Reshaping a nanobody against a Dabb family protein

The target, a Dabb family protein from Actinomycetota (possibly one domain of it): MIRHTVAWKFREGVDAQTEYSVLEELSRFPEEFPAMRGWTIGPNLSDRDDTYTHAFTVDFDTEDELQAYLRSEQHEMYVATRWREVVAARAIVTLEILG

The starting binder, a nanobody numbered sequentially along its chain: QVQLQESGGGLVQPGGSLRLSCAASGSTSSIFYMGWYRQVPGKERELVATISKYGGTYFADSARGRFTISRGNAKNTVYLQMNNLKPEDTAVYYCWSRPLFGGGEQTWGQGTQVTVSS

Folding the sequences together gives this model.
């Protein structure tokens, strides 16, 4: 089981309506990518580290399924046409769930 | 429903330029992506370029650097500017649109032939 977490901060000048629409768009990804499991998205509530304001987490059964998502045309189109326009910084953590 | 109407195809010499146009009509508020695919006989359609409703663009490797995609004033028209055309770019070019999710709702134009003759 692979857990993929992306944390990000929106660019200066991005308004609350745009932030909301991006969260809504991302929340529909499991409809487009049926290999996704346990989709979770929300604001960062940490008072110890506020570098990133939001994150999503999602699981895949295998690393191959994660890589198929990352290489997919739908993922690449969204990243290039929407994500990069509104995100100032992000961190990605992909881990194997140890159990 | 969405309808797409392409224009601007034709015959051009290698190194030349062509501009394709696509106008969308009908239920256009649902469109998230518009763009262009191309098809060589006997092969699958392949992506050329896409523009989102927010103006961001995406290009296949074969098009990057040579082609540009833009929206018209009403944002229901997209243009593909193709520069430095090569014989390998010869194909039927299809305008394409879809919502962000629900890929079964994508729409195709009728296609326009682009021929780059050496």
């Amino acid at each position: 089981m692979i857990r993929h977490t992306v944390a990000w901060k929106f660019r200066e000048g991005v308004d609350a309506q745009t932030e909301y629409s991006v969260l809504e768009e991302l929340s529909r990804f499991p409809e487009e990518f049926p290999a996704m499991r346990g989709w979770t998205i929300g604001p960062n509530l940490s008072d110890r580290d506020d570098t990133y304001t939001h994150a999503f987490t999602v699981d895949f059964d295998t690393e191959d399924e994660l890589q198929a998502y990352l290489r997919s045309e739908q993922h690449e189109m969204y990243v290039a046409t929407r994500w990069r326009e509104v995100v100032a910084a992000r961190a990605i953590v992909t881990l194997e769930i140890l159990g | 429903q969405v309808q797409l109407q392409e224009s601007g195809g034709g015959l051009v010499q290698p190194g030349g330029s062509l501009r394709l146009s696509c106008a969308a009509s009908g239920s256009t508020s649902s469109i998230f992506y518009m763009g262009w695919y191309r098809q060589v006989p006997g092969k699958e359609r392949e992506l050329v370029a896409t523009i989102s409703k927010y103006g961001g663009t995406y290009f296949a490797d074969s098009a990057r650097g040579r082609f540009t995609i833009s929206r018209g004033n009403a944002k229901n028209t997209v243009y593909l500017q193709m520069n430095n055309l090569k014989p390998e770019d010869t194909a039927v070019y299809y305008c394409w649109s879809r919502p962000l999710f629900g890929g079964g709702e994508q729409t195709w134009g009728q296609g326009t032939q682009v021929t780059v003759s050496s």

The site is a helical surface spanning target residues S21 to E32 and E73 to R82. The binder meets it with its three CDR loops and framework residue Y37, which hydrogen-bonds to target E73. Every structure and binding effect here is a computational prediction, not a measurement. Each mutant is built from and compared with the incumbent, the best design so far.

What would you expect from Y54→F/R98→L? Prediction: much weaker binding. In the starting binder, Y54 in CDR2 rests against target R82, and R98 in CDR3 forms a salt bridge with target E32. The mutant has no reliable pose. Losing the charge pair is a plausible cause, though the tyrosine's hydroxyl disappears too.

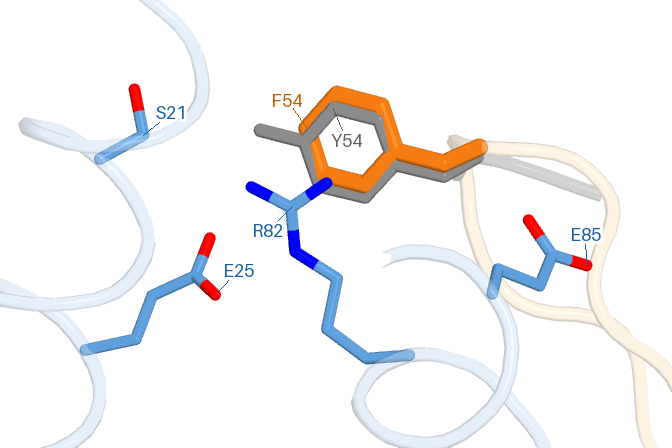
Y54→F near target S21, E25, R82 and E85, with the old side chain gray, the new one orange and target residues blue. Dashes in these pictures mark polar contacts in a single prediction; a bond that most other predictions lack is treated as absent in the text.

Would G56→R/Y58→F outcompete the incumbent? Prediction: no, it would lose badly. In CDR2, G56 grazes target T81 and E85, while Y58 lies across target E76, M77 and A80. No dependable pose emerges, so contacts cannot say whether the bulky arginine or the missing hydroxyl is responsible.

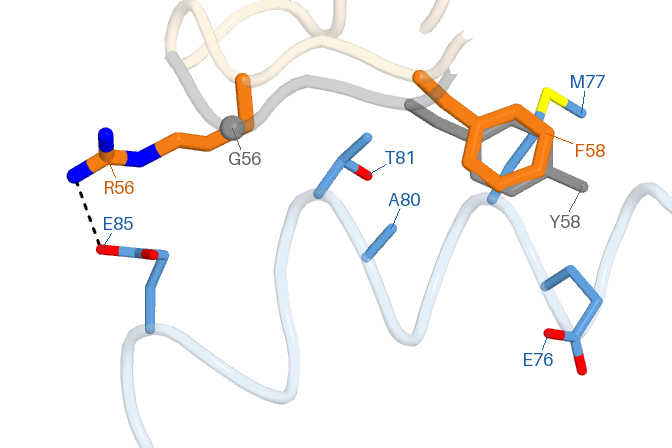
G56→R/Y58→F near target E76, M77, A80, T81 and E85.

How does F32→L/Y33→F change affinity? Prediction: it probably lowers it. In CDR1, F32 sits against target E25 and Y78, but leucine makes no lasting contact. Phenylalanine at binder position 33 still touches target M77, yet lacks the hydroxyl to bond with the target's Y78 backbone. Binder L100 also leaves target E25 and Y78, and new contacts from binder L47 and Y54 apparently fail to compensate.

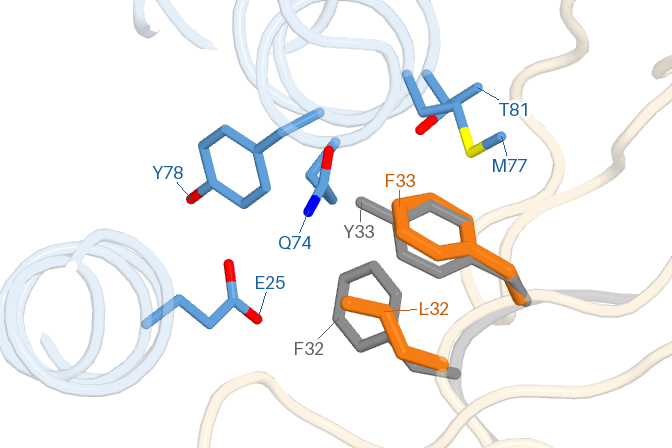
F32→L/Y33→F near target E25, Q74, M77, Y78 and T81.

Does T50→V/R98→K/P99→A disrupt association? Prediction: no, it promotes it, and this mutant becomes the incumbent. Valine in CDR2 keeps threonine's contact with target M77, and its nonpolar tip may suit methionine better. Lysine retains the positive charge but only brushes target E32 in this model, and binder Y58 leaves target E76. Neither proline nor alanine at 99 holds a contact. The contacts do not clearly explain the gain.

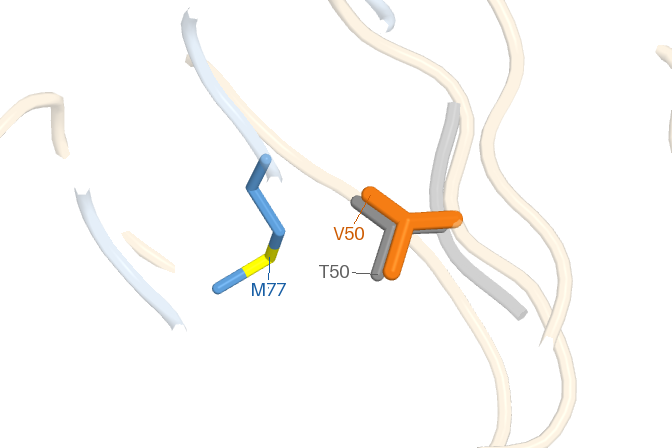
T50→V beside target M77.

What should we expect from G56→T/F101→Y? Prediction: weaker binding. F101 in CDR3 touches target R28, F29, E32 and F33, whereas tyrosine keeps only R28. Threonine settles against target T81 and E85 and bonds to the T81 backbone, while binder S52 loses its own bond there. Binder Y33 and Y54 gain hydrogen bonds, apparently too little to offset the losses.

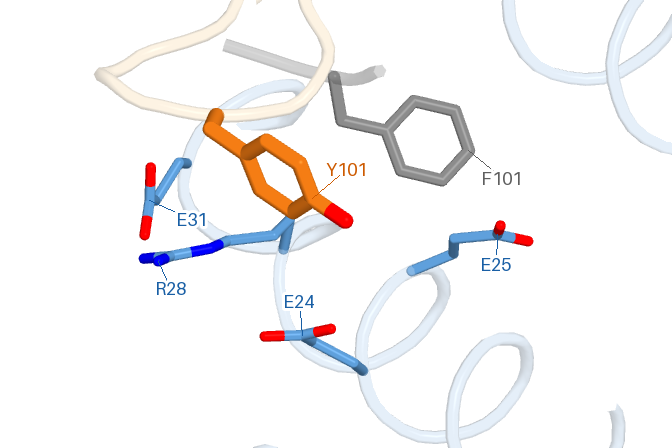
F101→Y near target E24, E25, R28 and E31, with the old binder laid onto the new pose.

Would Y54→W/L100→Y beat the incumbent? Prediction: no, it would plausibly lose. Tryptophan stays against target R82 but gives up the hydrogen bond that Y54 makes to target E25 in the incumbent. In CDR3, tyrosine trades leucine's contacts with target E25 and Y78 for R28, while binder F101 shifts from R28 to Y78. The larger rings may fit poorly around target E25.

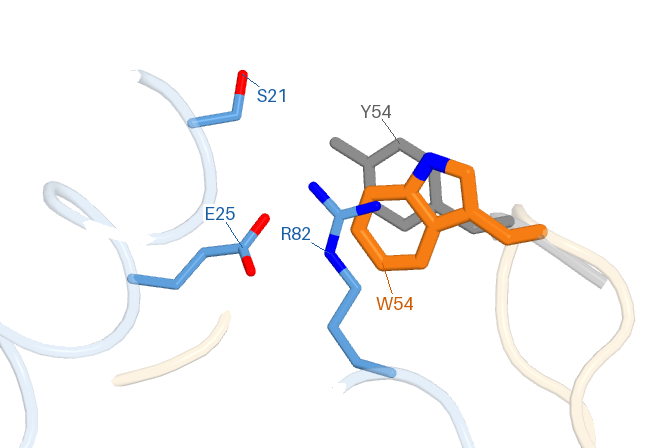
Y54→W near target S21, E25 and R82.

What does F32→W/Y33→M/G103→L do to affinity? Prediction: it lowers it sharply. Both CDR1 residues that engage target Y78 are replaced, and a side chain appears where G103 in CDR3 skims target E32. With no trustworthy pose, the cause stays open, although methionine cannot reproduce the tyrosine's hydroxyl bond.

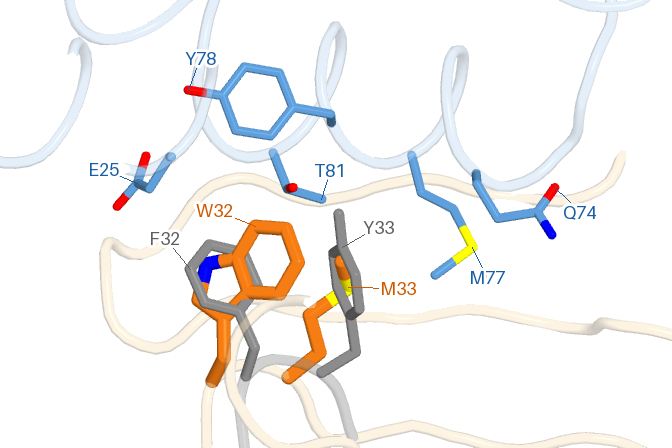
F32→W/Y33→M near target E25, Q74, M77, Y78 and T81.

Does S52→N/E105→S disrupt association? Prediction: no, it is about the same, and the incumbent stays. Asparagine in CDR2 preserves serine's bond to the target's T81 backbone, while also bonding to and leaning on the T81 side chain. Position 105 in CDR3 has no stable contact either way. The extra contacts bring no evident gain in this pairing.

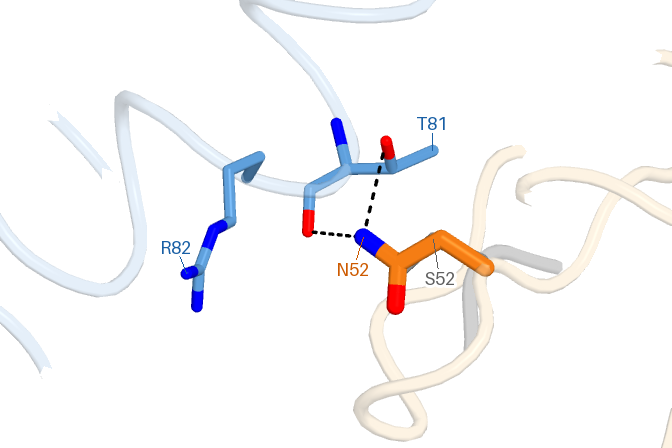
S52→N beside target T81 and R82.

What would you expect with G56→E/L100→I? Prediction: weaker binding. Glutamate presses against target T81 and E85, putting two negative charges close together. Binder S52 again loses its backbone bond, though binder Y33 picks up target T81. Isoleucine only grazes target Y78, where leucine reached both E25 and Y78. Repulsion may contribute, but the two changes are not separated.

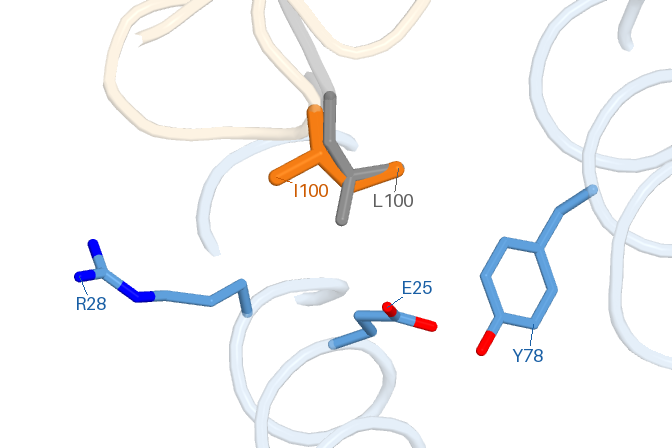
L100→I near target E25, R28 and Y78.

Would S52→R/Y58→F/G103→H outcompete the incumbent? Prediction: no, it would fall far behind. The changes affect the binder's bond to target T81, its contact with target A80 and the glycine beside target E32. No reliable pose results. Large side chains replacing serine and glycine could crowd the interface, but that is an inference.

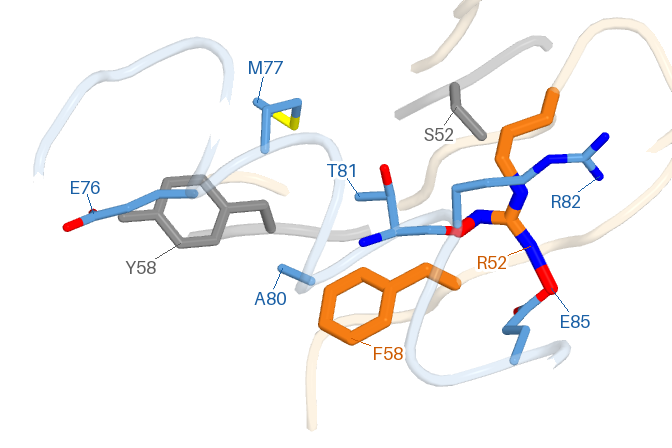
S52→R/Y58→F near target E76, M77, A80, T81, R82 and E85.

How does Y58→L/F101→G affect affinity? Prediction: it probably raises it, making this the new incumbent. Leucine reaches target E76, M77 and A80, where the incumbent's tyrosine touched only A80. Glycine surrenders all of the phenyl ring's contacts, but its backbone now hydrogen-bonds to target E32. Removing the ring may let CDR3 approach the helix more closely, though either change could carry the gain.

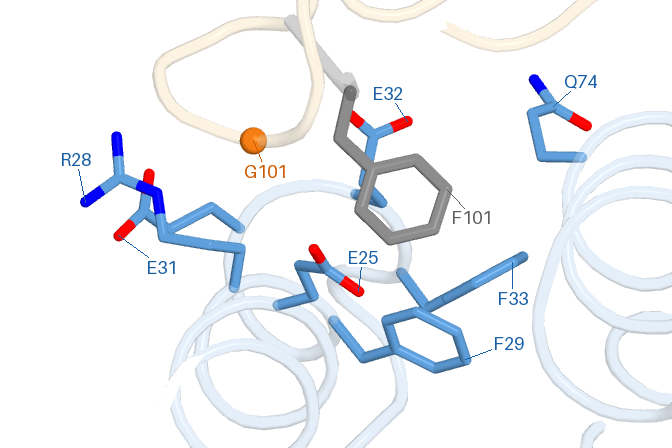
F101→G near target E25, R28, F29, E31, E32, F33 and Q74.

Does G56→N/L58→Y disrupt association? Prediction: yes, it weakens it. Restoring tyrosine shrinks position 58's reach to target A80 alone. Asparagine lies against target T81 and E85 and takes over the T81 backbone bond from binder S52. As with threonine and glutamate, a side chain at 56 seems to unsettle its CDR2 neighbor.

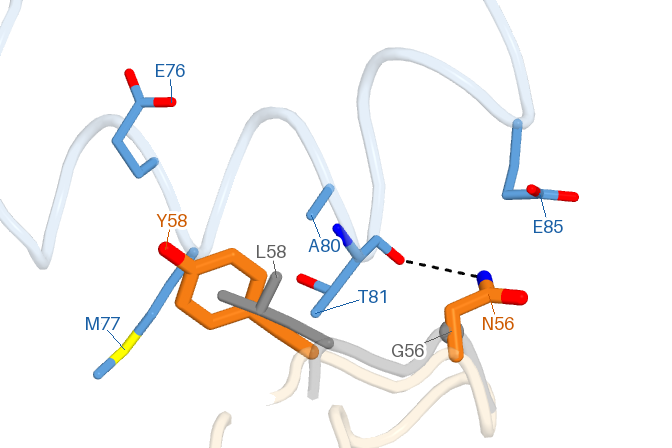
G56→N/L58→Y near target E76, M77, A80, T81 and E85.

What should we expect from F32→A/L100→G/G101→D? Prediction: much weaker binding. The first two changes strip away side chains that lie against target E25. The third puts an acid where the binder's backbone bonds to target E32. Lost packing and charge repulsion are both plausible, but there is no dependable pose to check.

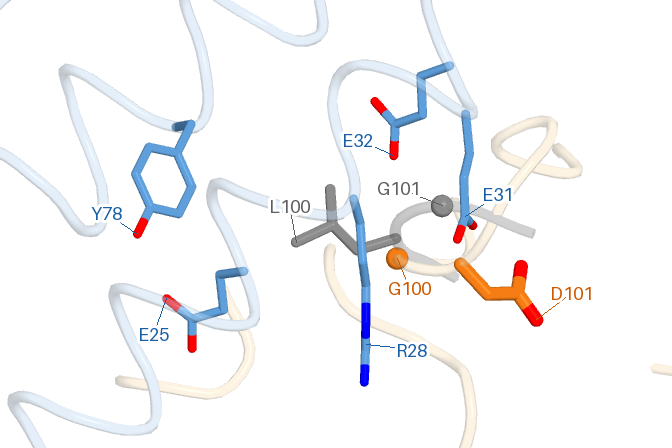
L100→G/G101→D near target E25, R28, E31, E32 and Y78.

Would Y33→F/G56→S/K98→L beat the incumbent? Prediction: no, it would lose by a wide margin. K98 forms a salt bridge with target E32 in the incumbent, while leucine merely rests on target Q74. Phenylalanine touches target M77 and Y78 but drops the backbone bond. Serine contacts target T81 and bonds to E85, yet binder S52 loses its bond once more and binder L58 leaves M77. The new contacts seem poor substitutes for those polar anchors.

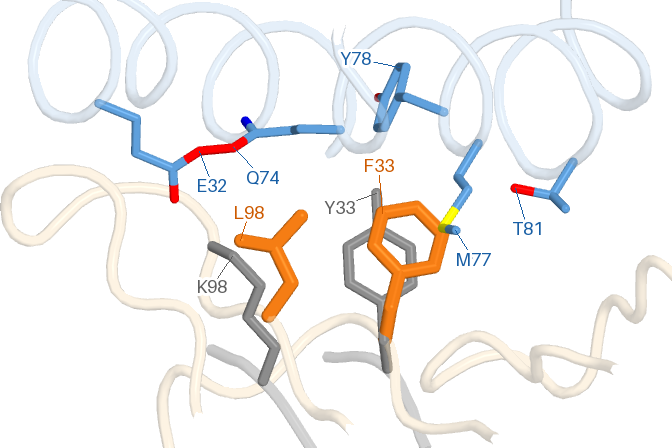
Y33→F/K98→L near target E32, Q74, M77, Y78 and T81.

How does S52→N/L100→I change affinity? Prediction: it probably raises it, and this mutant takes over as incumbent. Asparagine again bonds to both the backbone and side chain of target T81. Isoleucine reaches target E25, F29 and Y78, where the incumbent's leucine met only E25. Binder Y33 gains a bond to target Q74, although binder L58 slips off M77. Neither change won in its earlier pairing, so context seems to matter; perhaps G101 now leaves isoleucine room to settle.

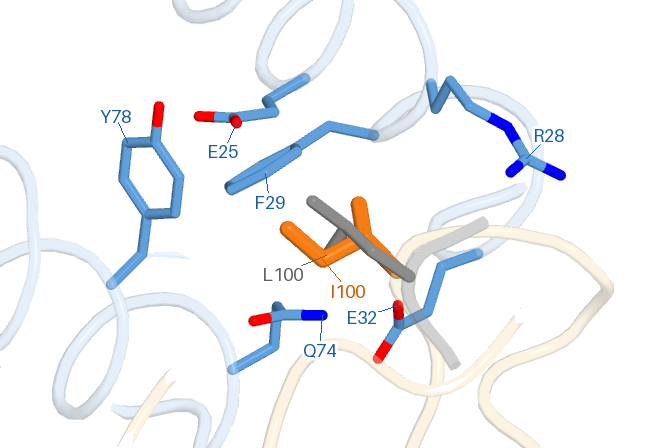
L100→I near target E25, R28, F29, E32, Q74 and Y78.

Does G101→I/G104→T disrupt association? Prediction: yes, it weakens it. Isoleucine at 101 touches target R28, but the backbone bond to target E32 is gone. Threonine, also in CDR3, loses glycine's faint contact with E32. Elsewhere, binder F32 leaves target Y78, binder Y33 loses its bond to target Q74, and binder I100 leaves target F29. These branched side chains may push the loop out of position.

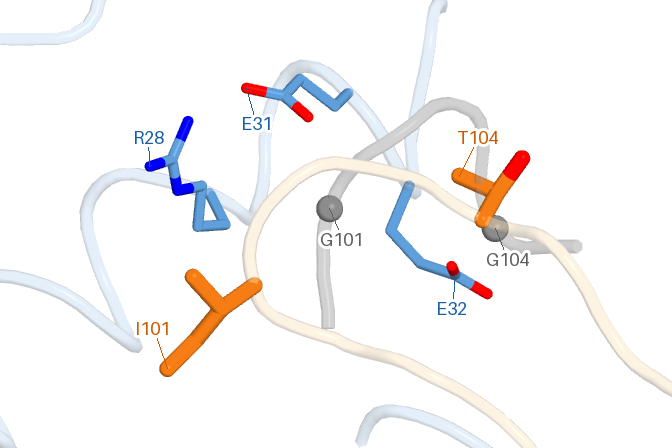
G101→I/G104→T near target R28, E31 and E32, with the old binder laid onto the new pose.

The best design overall carries T50→V/S52→N/Y58→L/R98→K/P99→A/L100→I/F101→G. It is predicted to bind far better than the starting nanobody, and its modelled interface is confident.

Its sequence: QVQLQESGGGLVQPGGSLRLSCAASGSTSSIFYMGWYRQVPGKERELVAVINKYGGTLFADSARGRFTISRGNAKNTVYLQMNNLKPEDTAVYYCWSKAIGGGGEQTWGQGTQVTVSS

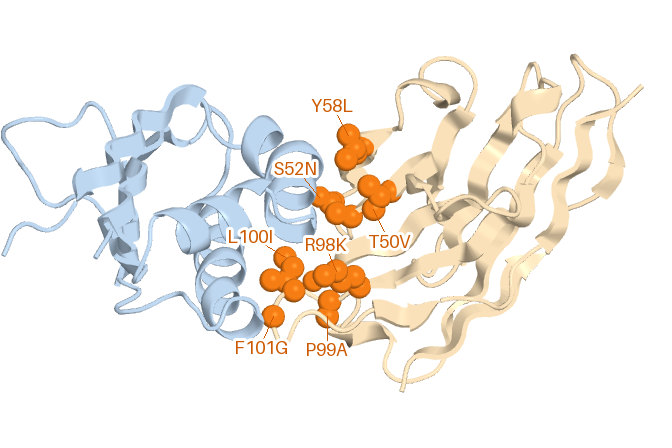
The final complex, with the target pale blue, the binder pale orange and side chains that differ from the start as orange spheres.

What does this target want? The predictions favor nonpolar cover for its M77 and A80, supplied by binder V50, W96 and L58, and binder F32 and I100 against its E25 and Y78, with I100 also reaching F29. Around these, they favor well-placed hydrogen bonds: binder Y33 to target Q74 and the Y78 backbone, binder Y37 to target E73, binder Y54 to target E25, and a small polar residue at 52 to target T81. The acidic target pair E31 and E32 suits a positive charge at binder position 98 and glycines at 101 to 103, whose backbones bond to it directly.

The predictions disfavor replacing binder G56, giving up the aromatic residues at 32, 33 and 54 or their hydroxyls, removing the charge at 98, and adding bulk or negative charge to the CDR3 glycines. Because every mutant combines changes, these preferences are inferences rather than isolated effects.